The target is immunity protein 27 of a bacterial polymorphic toxin system.

Target sequence: MQLTPEETQLIGAWLYTNAKLQADANAQRIEWLLDHQLRYVARDESGWLRLYQDPADGRYWELSFPQGHLQGGGPPALTRLEREEAIRRYGLVC

Starting nanobody binder, numbered sequentially along the chain: QVQLVESGGGLVQAGGSLRLSCAASGSSFRGDPMGWYRQAPGKQRELVAAISSAGSARYADSVKGRFTLSRDNAKNTVYLQMNSLKPEDTAVYYCNVLVALSYWGQGTQVTVSS

Predicted complex (target, then binder):
Amino acid sequence: MQLTPEETQLIGAWLYTNAKLQADANAQRIEWLLDHQLRYVARDESGWLRLYQDPADGRYWELSFPQGHLQGGGPPALTRLEREEAIRRYGLVC
Amino acid sequence: QVQLVESGGGLVQAGGSLRLSCAASGSSFRGDPMGWYRQAPGKQRELVAAISSAGSARYADSVKGRFTLSRDNAKNTVYLQMNSLKPEDTAVYYCNVLVALSYWGQGTQVTVSS
Repeated sequence: MQLTPEETQLIGAWLYTNAKLQADANAQRIEWLLDHQLRYVARDESGWLRLYQDPADGRYWELSFPQGHLQGGGPPALTRLEREEAIRRYGLVC
Repeated sequence: QVQLVESGGGLVQAGGSLRLSCAASGSSFRGDPMGWYRQAPGKQRELVAAISSAGSARYADSVKGRFTLSRDNAKNTVYLQMNSLKPEDTAVYYCNVLVALSYWGQGTQVTVSS
């Protein structure tokens, strides 16, 4: 499902189903967007953050893995960045 | 899209070492942040260690100081060096990309005898 103009953030979660770790609906949607709609642009110096761009409207989205209360990492989150902030944080060339 | 193959498991005595490998294919952009998970019988699958695309690693408290995660981005492969193994480390070990938990490989069995 494509991102709407009103959306600014998707926050995924992990679910335990039958003793298996699985993505919730938001995490599954993030995976779909990364595969089908968003274009990879850059990563940050740490390698934990990745910048994507939506070709439909040019909006920038940052993929992150918030260190949650899960050991070793957390589920994905996708957060809209304003163009100026994306340029500044990722060193983009205009 | 992502295909993951775990290997390197086996039977080892407590205090021993094993080195696990995870080869990923078909994921030029999605394989950057990678994790190792494990699942013991009757337990929930848990994240053991994760590594960023730049090689920065994070570890669960239960394995800090004993396990070392590294990666070879040219081969799209991650390695888990497991030292000072304990019986409680016995589990099937799986690798996966951190963003996508839609696929799980067969895993590789690690058995630590006392």

All structures and binding effects here are model predictions, and experiments might show something different.

## Candidate 1

Problem: Do F29L in CDR1, A50D in CDR2 and A100R in CDR3 undermine what the starting binder does well?

Solution: No, predicted binding keeps pace, and the starting design remains the parent sequence. Binder Arg100 adds salt bridges to target Glu31 and Asp35, while Asp50 rests against target Trp48 as alanine does. Position 29 makes no lasting contact either way. The new charge pairing brings no net gain in this combination.

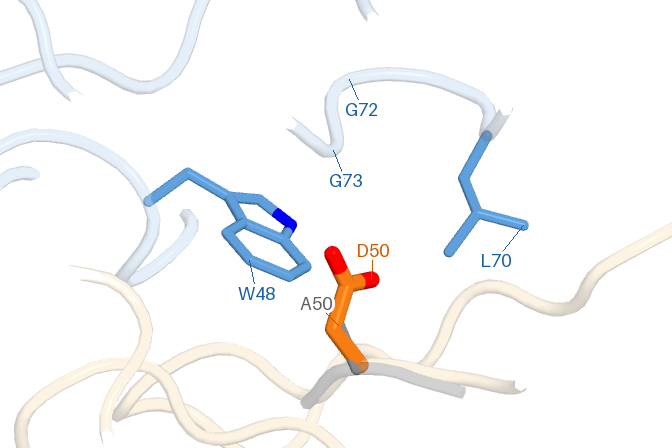
A50D near target Trp48, Gly72 and Gly73, with the old side chain gray, the new one orange and target residues blue. Each close-up shows one of several predicted models, with close polar atoms joined by dashes; a bond that most other predictions lack is treated as absent in the text.

## Candidate 2

Problem: Would you expect L101I in CDR3 to loosen the binder's hold?

Solution: No, the predicted hold tightens, and L101I enters the parent sequence. Isoleucine keeps leucine's contacts with target Trp14 and Leu21 and adds Gln22 and Ala23. Branching nearer the backbone may suit this largely nonpolar patch, although contacts also shift elsewhere: binder Tyr37 reaches target Trp14, and binder Ser102 loses its hydrogen bond to target Glu31.

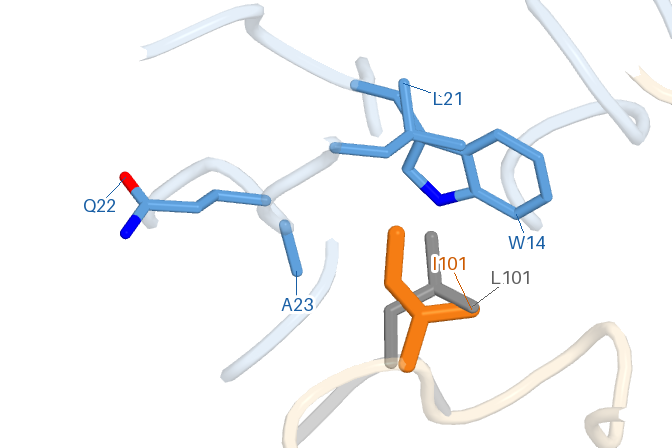
L101I beside target Trp14, Leu21, Gln22 and Ala23.

## Candidate 3

Problem: Would the CDR2 variant R58N bind less well than the parent sequence?

Solution: No, it is predicted to bind about as well, and is not kept. Binder Arg58 lies against target Trp48, whereas the shorter asparagine meets Gly72. Binder Ala50 regains contact with that tryptophan, perhaps compensating.

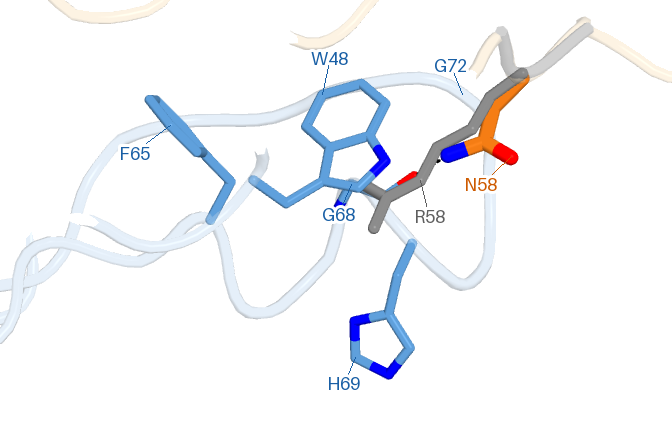
R58N near target Trp48 and Gly72.

## Candidate 4

Problem: State how G31I in CDR1 alters the interaction with the target.

Solution: It leaves the predicted strength essentially unaltered, so glycine stays. Binder Gly31 only grazes target Arg50. Isoleucine settles against target Tyr40 and Arg50, and its backbone hydrogen-bonds to the arginine. There is apparently room here, but little reward for filling it.

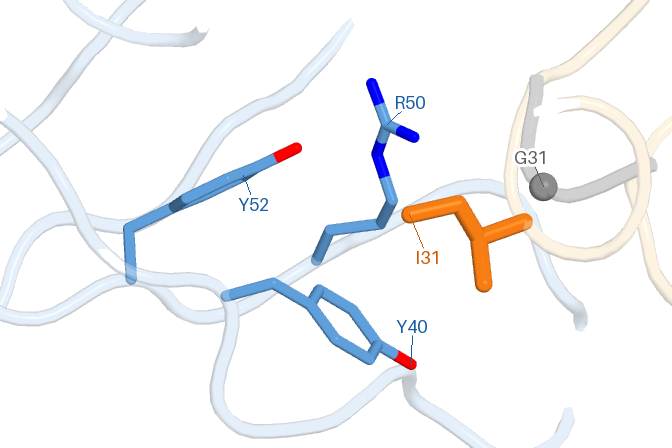
G31I beside target Tyr40, Arg50 and Tyr52.

## Candidate 5

Problem: What is the expected affinity change for S53R and R58W in CDR2 with I101N in CDR3?

Solution: A large predicted decrease, with no reliable binding arrangement, so the parent sequence stands. Binder Ser53 hydrogen-bonds to target Arg43, where another arginine could be repelled. Asn101 would bring a polar group to target Trp14 and Leu21, and Trp58 would add bulk beside target Trp48. Any of these could contribute.

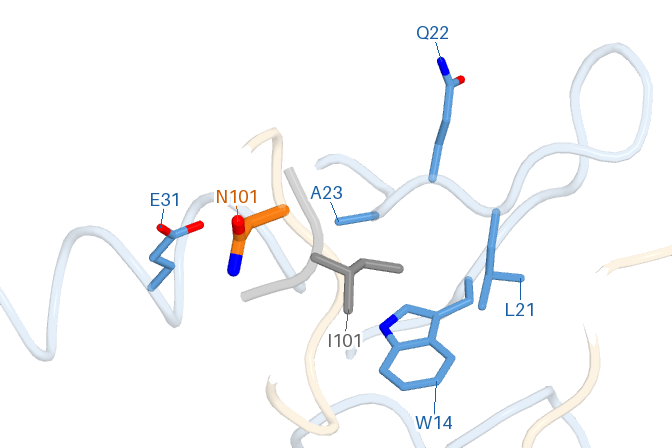
I101N laid onto the parent sequence's pose, near target Trp14 and Leu21.

## Candidate 6

Problem: Do R58K in CDR2 and L98P in CDR3 undermine the parent sequence's strengths?

Solution: No, they build on its predicted binding, and both are carried forward. Binder Lys58 keeps the contact with target Trp48 and adds Gln71. Where binder Leu98 meets only target Phe65, proline also reaches Trp14 and Gly73. Its compact ring may nest well among aromatic side chains and stiffen the loop, but the gain belongs to the pair.

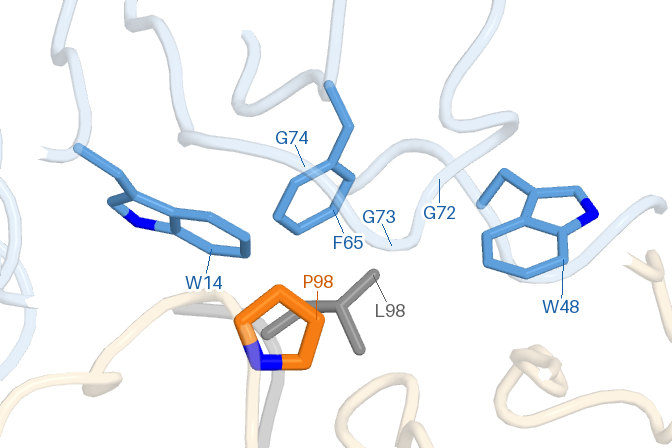
L98P among target Trp14, Phe65 and Gly73.

## Candidate 7

Problem: Would you expect S53Q in CDR2 to weaken the binder's grip?

Solution: No, the modelled grip is about the same, and serine stays. Glutamine gives up serine's hydrogen bonds to target Arg43 and Gly47 and simply leans on Arg43. Those bonds seem dispensable, or are offset by changes such as a new bond from the backbone of binder Ser56 to target Trp48.

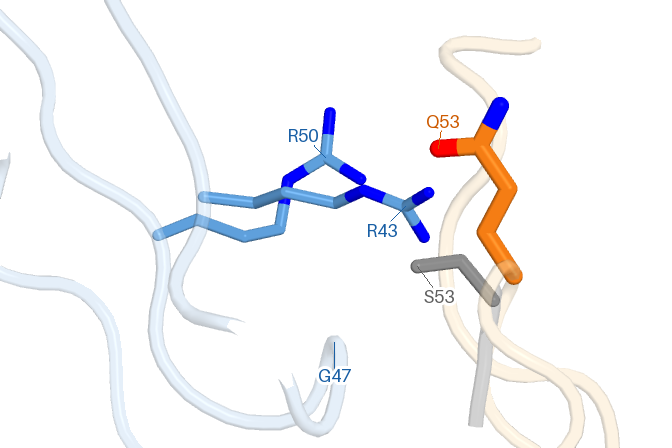
S53Q near target Arg43, Gly47 and Arg50.

## Candidate 8

Problem: Would a variant with S52M and S56R in CDR2 and S102G in CDR3 bind less well?

Solution: Yes, far less well by prediction, and it is dropped. No convincing complex emerges. In the parent sequence, binder Ser52 hydrogen-bonds to the backbone of target Ser46, Ser56 to target Trp48, and Ser102 to the backbone of target Ala23. All these hydroxyls disappear together, and the longer side chains may also crowd the target's Trp48 loop.

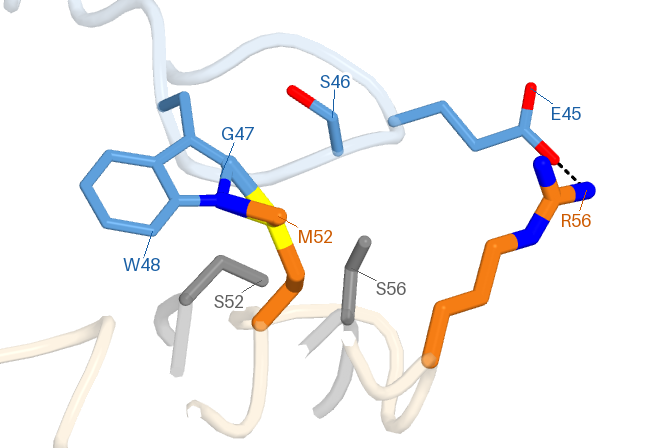
S52M and S56R beside target Ser46, Gly47 and Trp48.

## Candidate 9

Problem: State how A54N in CDR2 affects the interaction.

Solution: The predicted interaction is diminished, so alanine stays. Binder Ala54 only brushes the target loop, while asparagine hydrogen-bonds to the backbone of target Glu45 and Ser46. However, binder Tyr37 and Leu47 lose their contacts with target Gly73. The local gain may come at the cost of fit elsewhere.

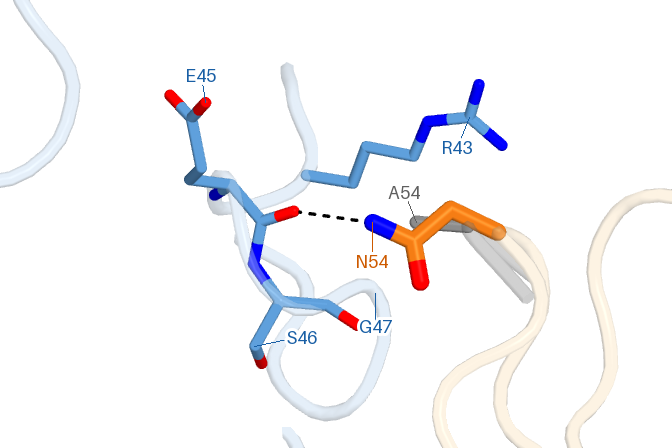
A54N beside target Glu45, Ser46 and Gly47.

## Candidate 10

Problem: What affinity change is expected from A54V in CDR2 with V99A in CDR3?

Solution: A steep predicted decrease, leaving the parent sequence in place. The model cannot position this variant with confidence. Binder Ala54 sits lightly against target Ser46 and Gly47, and binder Val99 against target Leu34, Phe65 and Pro76. Branching at 54 might crowd the loop, but such faint contacts do not explain the loss.

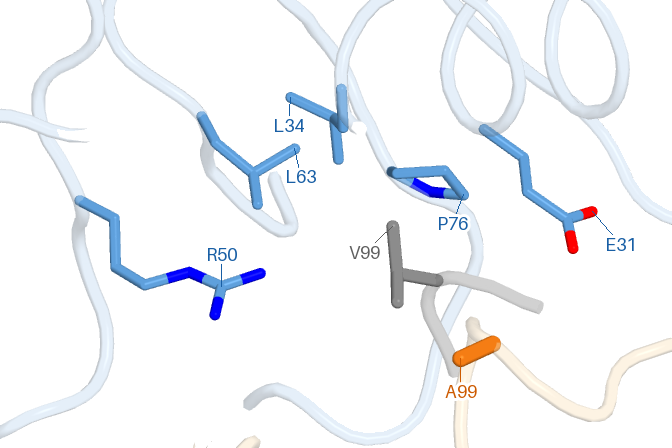
V99A laid onto the parent sequence's pose, near target Leu34, Leu63 and Pro76.

## Candidate 11

Problem: Does V99E in CDR3 undermine the parent sequence's binding?

Solution: Yes, severely in the prediction, which finds no dependable complex, so it is discarded. Binder position 99 faces nonpolar target Leu34, Phe65 and Pro76, with acidic Glu31 nearby. Glutamate would probably pay to shed its water and then meet a like charge.

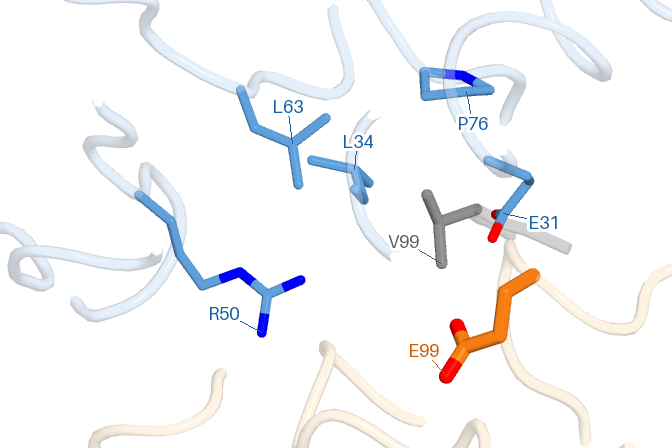
V99E near target Glu31, Leu34 and Pro76.

## Candidate 12

Problem: Would you expect S52L in CDR2, with V99F and A100R in CDR3, to loosen the hold?

Solution: Yes, the predicted hold loosens greatly, no clear pose remains, and none is kept. Binder Leu52 lacks the hydroxyl that bonds to target Ser46, and Phe99 may be too large beside target Leu34 and Phe65. A100R, facing target Glu31, is tolerated in candidate 1 and seems a less likely cause.

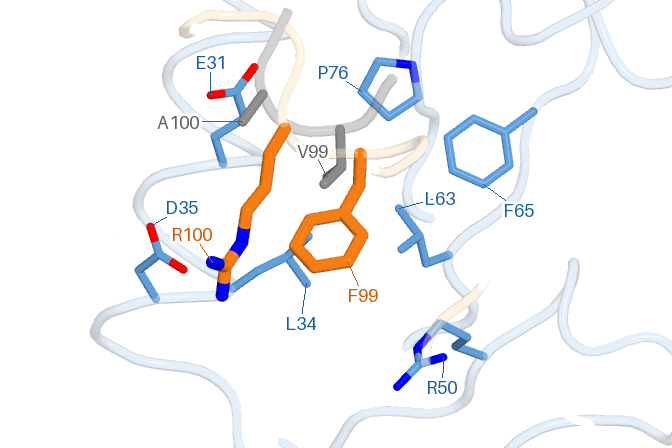
V99F and A100R near target Glu31, Leu34, Asp35 and Phe65.

## Candidate 13

Problem: Would a variant with I51P in CDR2 and A100K and S102Y in CDR3 bind less well?

Solution: Yes, predicted binding is much poorer, with no trustworthy placement, so the parent sequence stays. Binder Ile51 hardly reaches target Trp48, but proline could distort the binder's own strand. Tyr102 puts a large ring where serine bonds to target Ala23. Lys100 should suit the charge of target Glu31, though its effect cannot be separated.

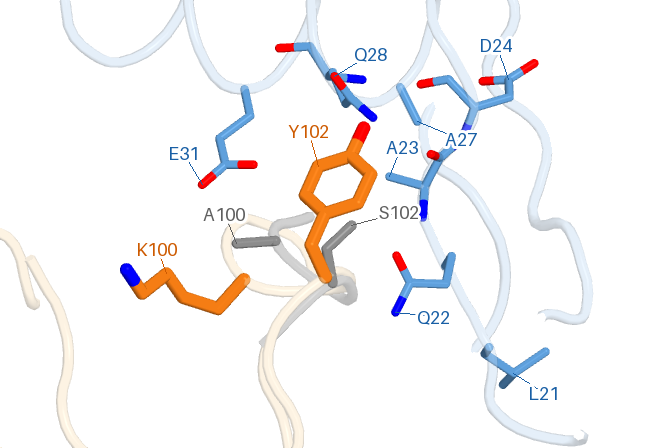
S102Y and A100K laid onto the parent sequence's pose, near target Ala23 and Glu31.

## Candidate 14

Problem: State how D32I in CDR1, S53G in CDR2 and V99A in CDR3 alter the interaction.

Solution: The predicted interaction is enhanced, and all three join the parent sequence. Binder Ile32 trades a salt bridge with target Arg50 for packing against Arg50 and Leu63. Gly53 retains backbone hydrogen bonds to target Arg43 and Gly47. Ala99, though smaller than valine, nestles against target Leu63 and Phe65.

Binder Gln1 and Ser28 also gain hydrogen bonds to target Asp35, and binder Phe29 reaches target Leu34, suggesting closer seating on that helix. No single substitution can take the credit, and V99A's opposite result in candidate 10 suggests that its companions matter.

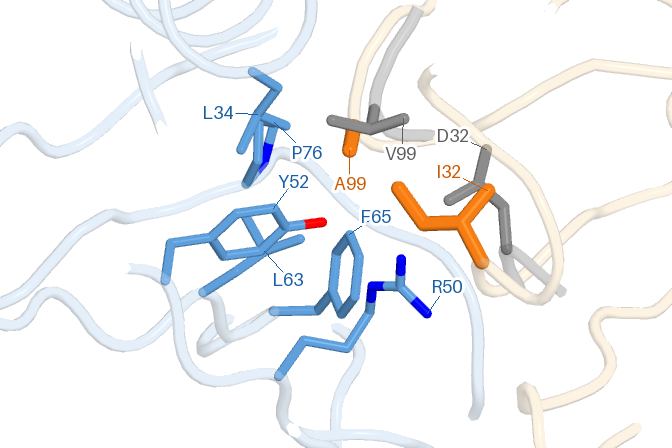
V99A and D32I near target Leu34, Arg50, Leu63 and Phe65.

## Candidate 15

Problem: What is the expected affinity change for A54K in CDR2 with I101L in CDR3?

Solution: None to speak of is predicted, and neither is adopted. Binder Lys54 extends alanine's light touch into packing along target Glu45, Ser46 and Gly47, but approaches the like charge of Arg43. Binder Leu101 keeps target Trp14 and gains Leu21, while losing Ala23 and a backbone hydrogen bond to Glu31. These effects may cancel.

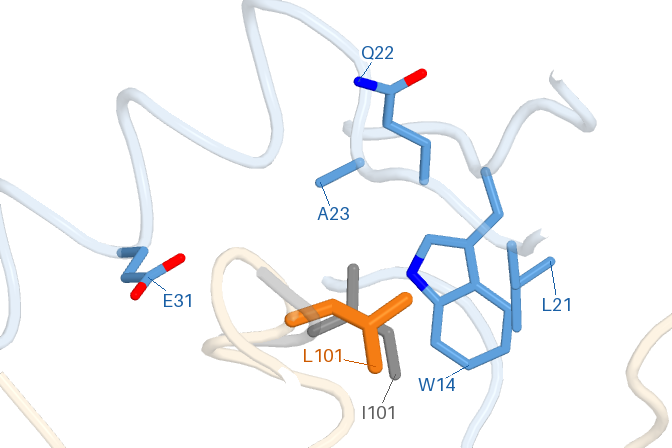
I101L beside target Trp14, Leu21, Ala23 and Glu31.

## Candidate 16

Problem: Do I32D in CDR1, A50I in CDR2 and S102N in CDR3 undermine the parent sequence?

Solution: Yes, predicted binding falls sharply, and they are set aside. Binder Asp32 restores the salt bridge to target Arg50 but loses Leu63. Ile50 touches target Trp48 instead of Gly72, and Asn102 exchanges hydrogen bonds to target Glu31 for bonding to Ala23. Binder Ser28 and Phe29 also lose contacts with target Asp35 and Leu34, suggesting poorer seating on the helix.

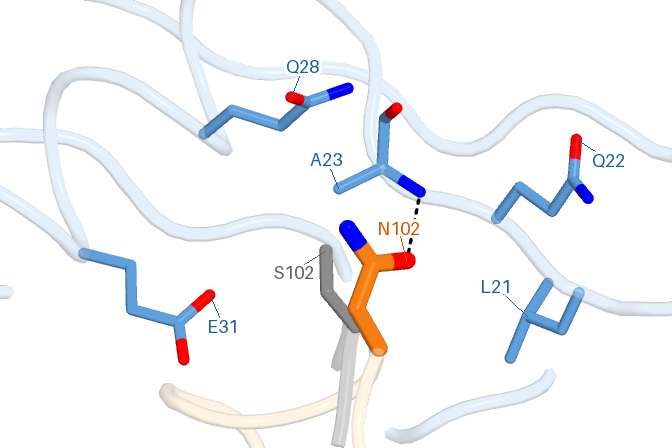
S102N near target Ala23 and Glu31.

## Candidate 17

Problem: Would you expect I32E in CDR1 and I51M in CDR2 to slacken the grip?

Solution: Yes, the modelled grip is far weaker, and the parent sequence stays. Binder Glu32 loses target Leu63 and only skims Arg50. Position 51 remains at the fringe of target Trp48. Contacts with target Leu34 and Asp35 are lost again, which hints that Ile32 supports them, although no candidate changes it alone.

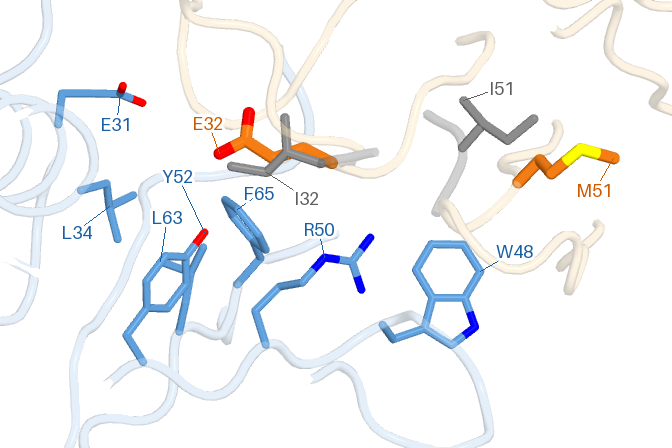
I32E and I51M near target Trp48, Arg50 and Leu63.

## Candidate 18

Problem: Would a variant with P33T in CDR1, S52G in CDR2 and I101D in CDR3 bind less well?

Solution: Yes, far less well in the model, which gives no settled complex, so it is dropped. The binder loses the Pro33 ring against target Trp48 and Phe65, and the Ser52 hydroxyl bonded to target Ser46. Asp101 would place a negative charge near target Trp14 and Glu31. Each is a plausible cause.

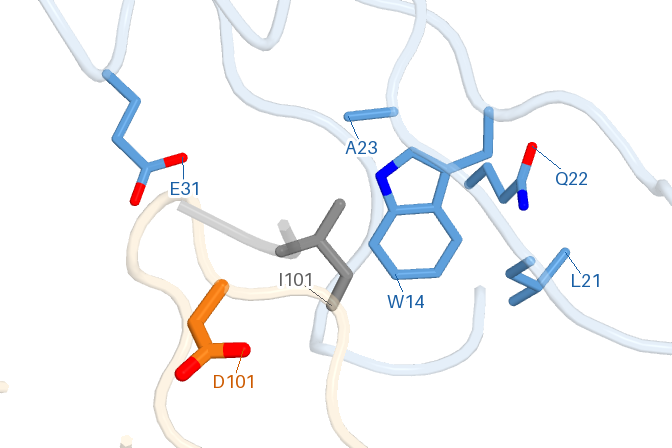
I101D near target Trp14, Leu21 and Glu31.

## Candidate 19

Problem: State how A50S in CDR2 changes the interaction.

Solution: Its predicted strength is much the same, and alanine stays. Binder Ala50 rests on target Gly72, while serine hydrogen-bonds to the backbone of Gly72 and Gly73. Binder Ile101 meanwhile loses its backbone bond to target Glu31. The new bonds may merely replace bonds to water.

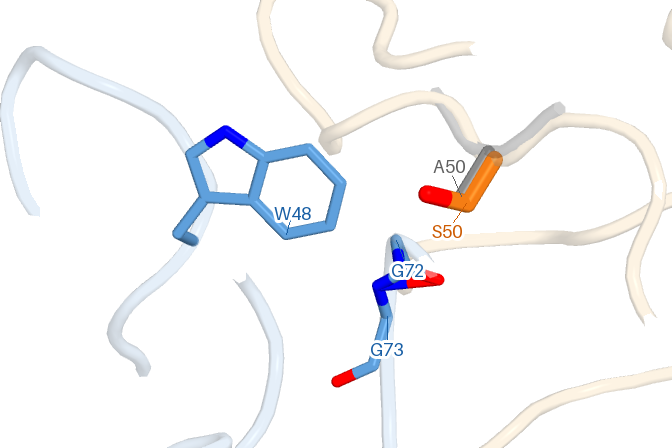
A50S beside target Trp48, Gly72 and Gly73.

## What the predictions favor

The best design overall is candidate 14, which carries D32I, S53G, R58K, L98P, V99A and L101I and is predicted to bind far better than the starting design.

Final sequence: QVQLVESGGGLVQAGGSLRLSCAASGSSFRGIPMGWYRQAPGKQRELVAAISGAGSAKYADSVKGRFTLSRDNAKNTVYLQMNSLKPEDTAVYYCNVPAAISYWGQGTQVTVSS

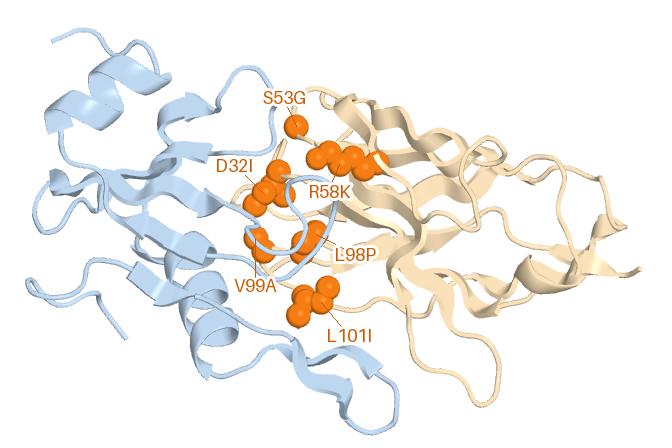
The final complex, with the target pale blue, the binder pale orange and side chains that differ from the start as orange spheres.

The predictions favor compact nonpolar side chains against the target's hydrophobic surfaces. Binder Ile32, Pro33, Pro98 and Ala99 together cover target Trp14, Trp48, Leu63 and Phe65. Binder position 101 suits isoleucine, or leucine in some settings, beside target Trp14, while framework Tyr37 and Trp104 cover target Leu21.

Around this core, they favor small polar residues: binder Ser52 bonding to target Ser46, Ser102 to target Glu31, and Ser28 to target Asp35. Every candidate replacing Ser52 or Ser102 fares much worse, though always with other substitutions present. Binder Gly53 meets target Arg43 and Gly47 through its backbone, and Lys58 lies against target Trp48. Positions 31, 53 and 58 tolerate some variety.

The clearest things to avoid are glutamate at binder position 99 and asparagine at 54. Evidence from combinations also argues against bulk at 99, polar side chains at 101, and returning an acid to 32 once its surroundings have changed. Extra hydrogen bonds or salt bridges do not reliably raise predicted affinity, and seem worthwhile only if the rest of the interface stays seated.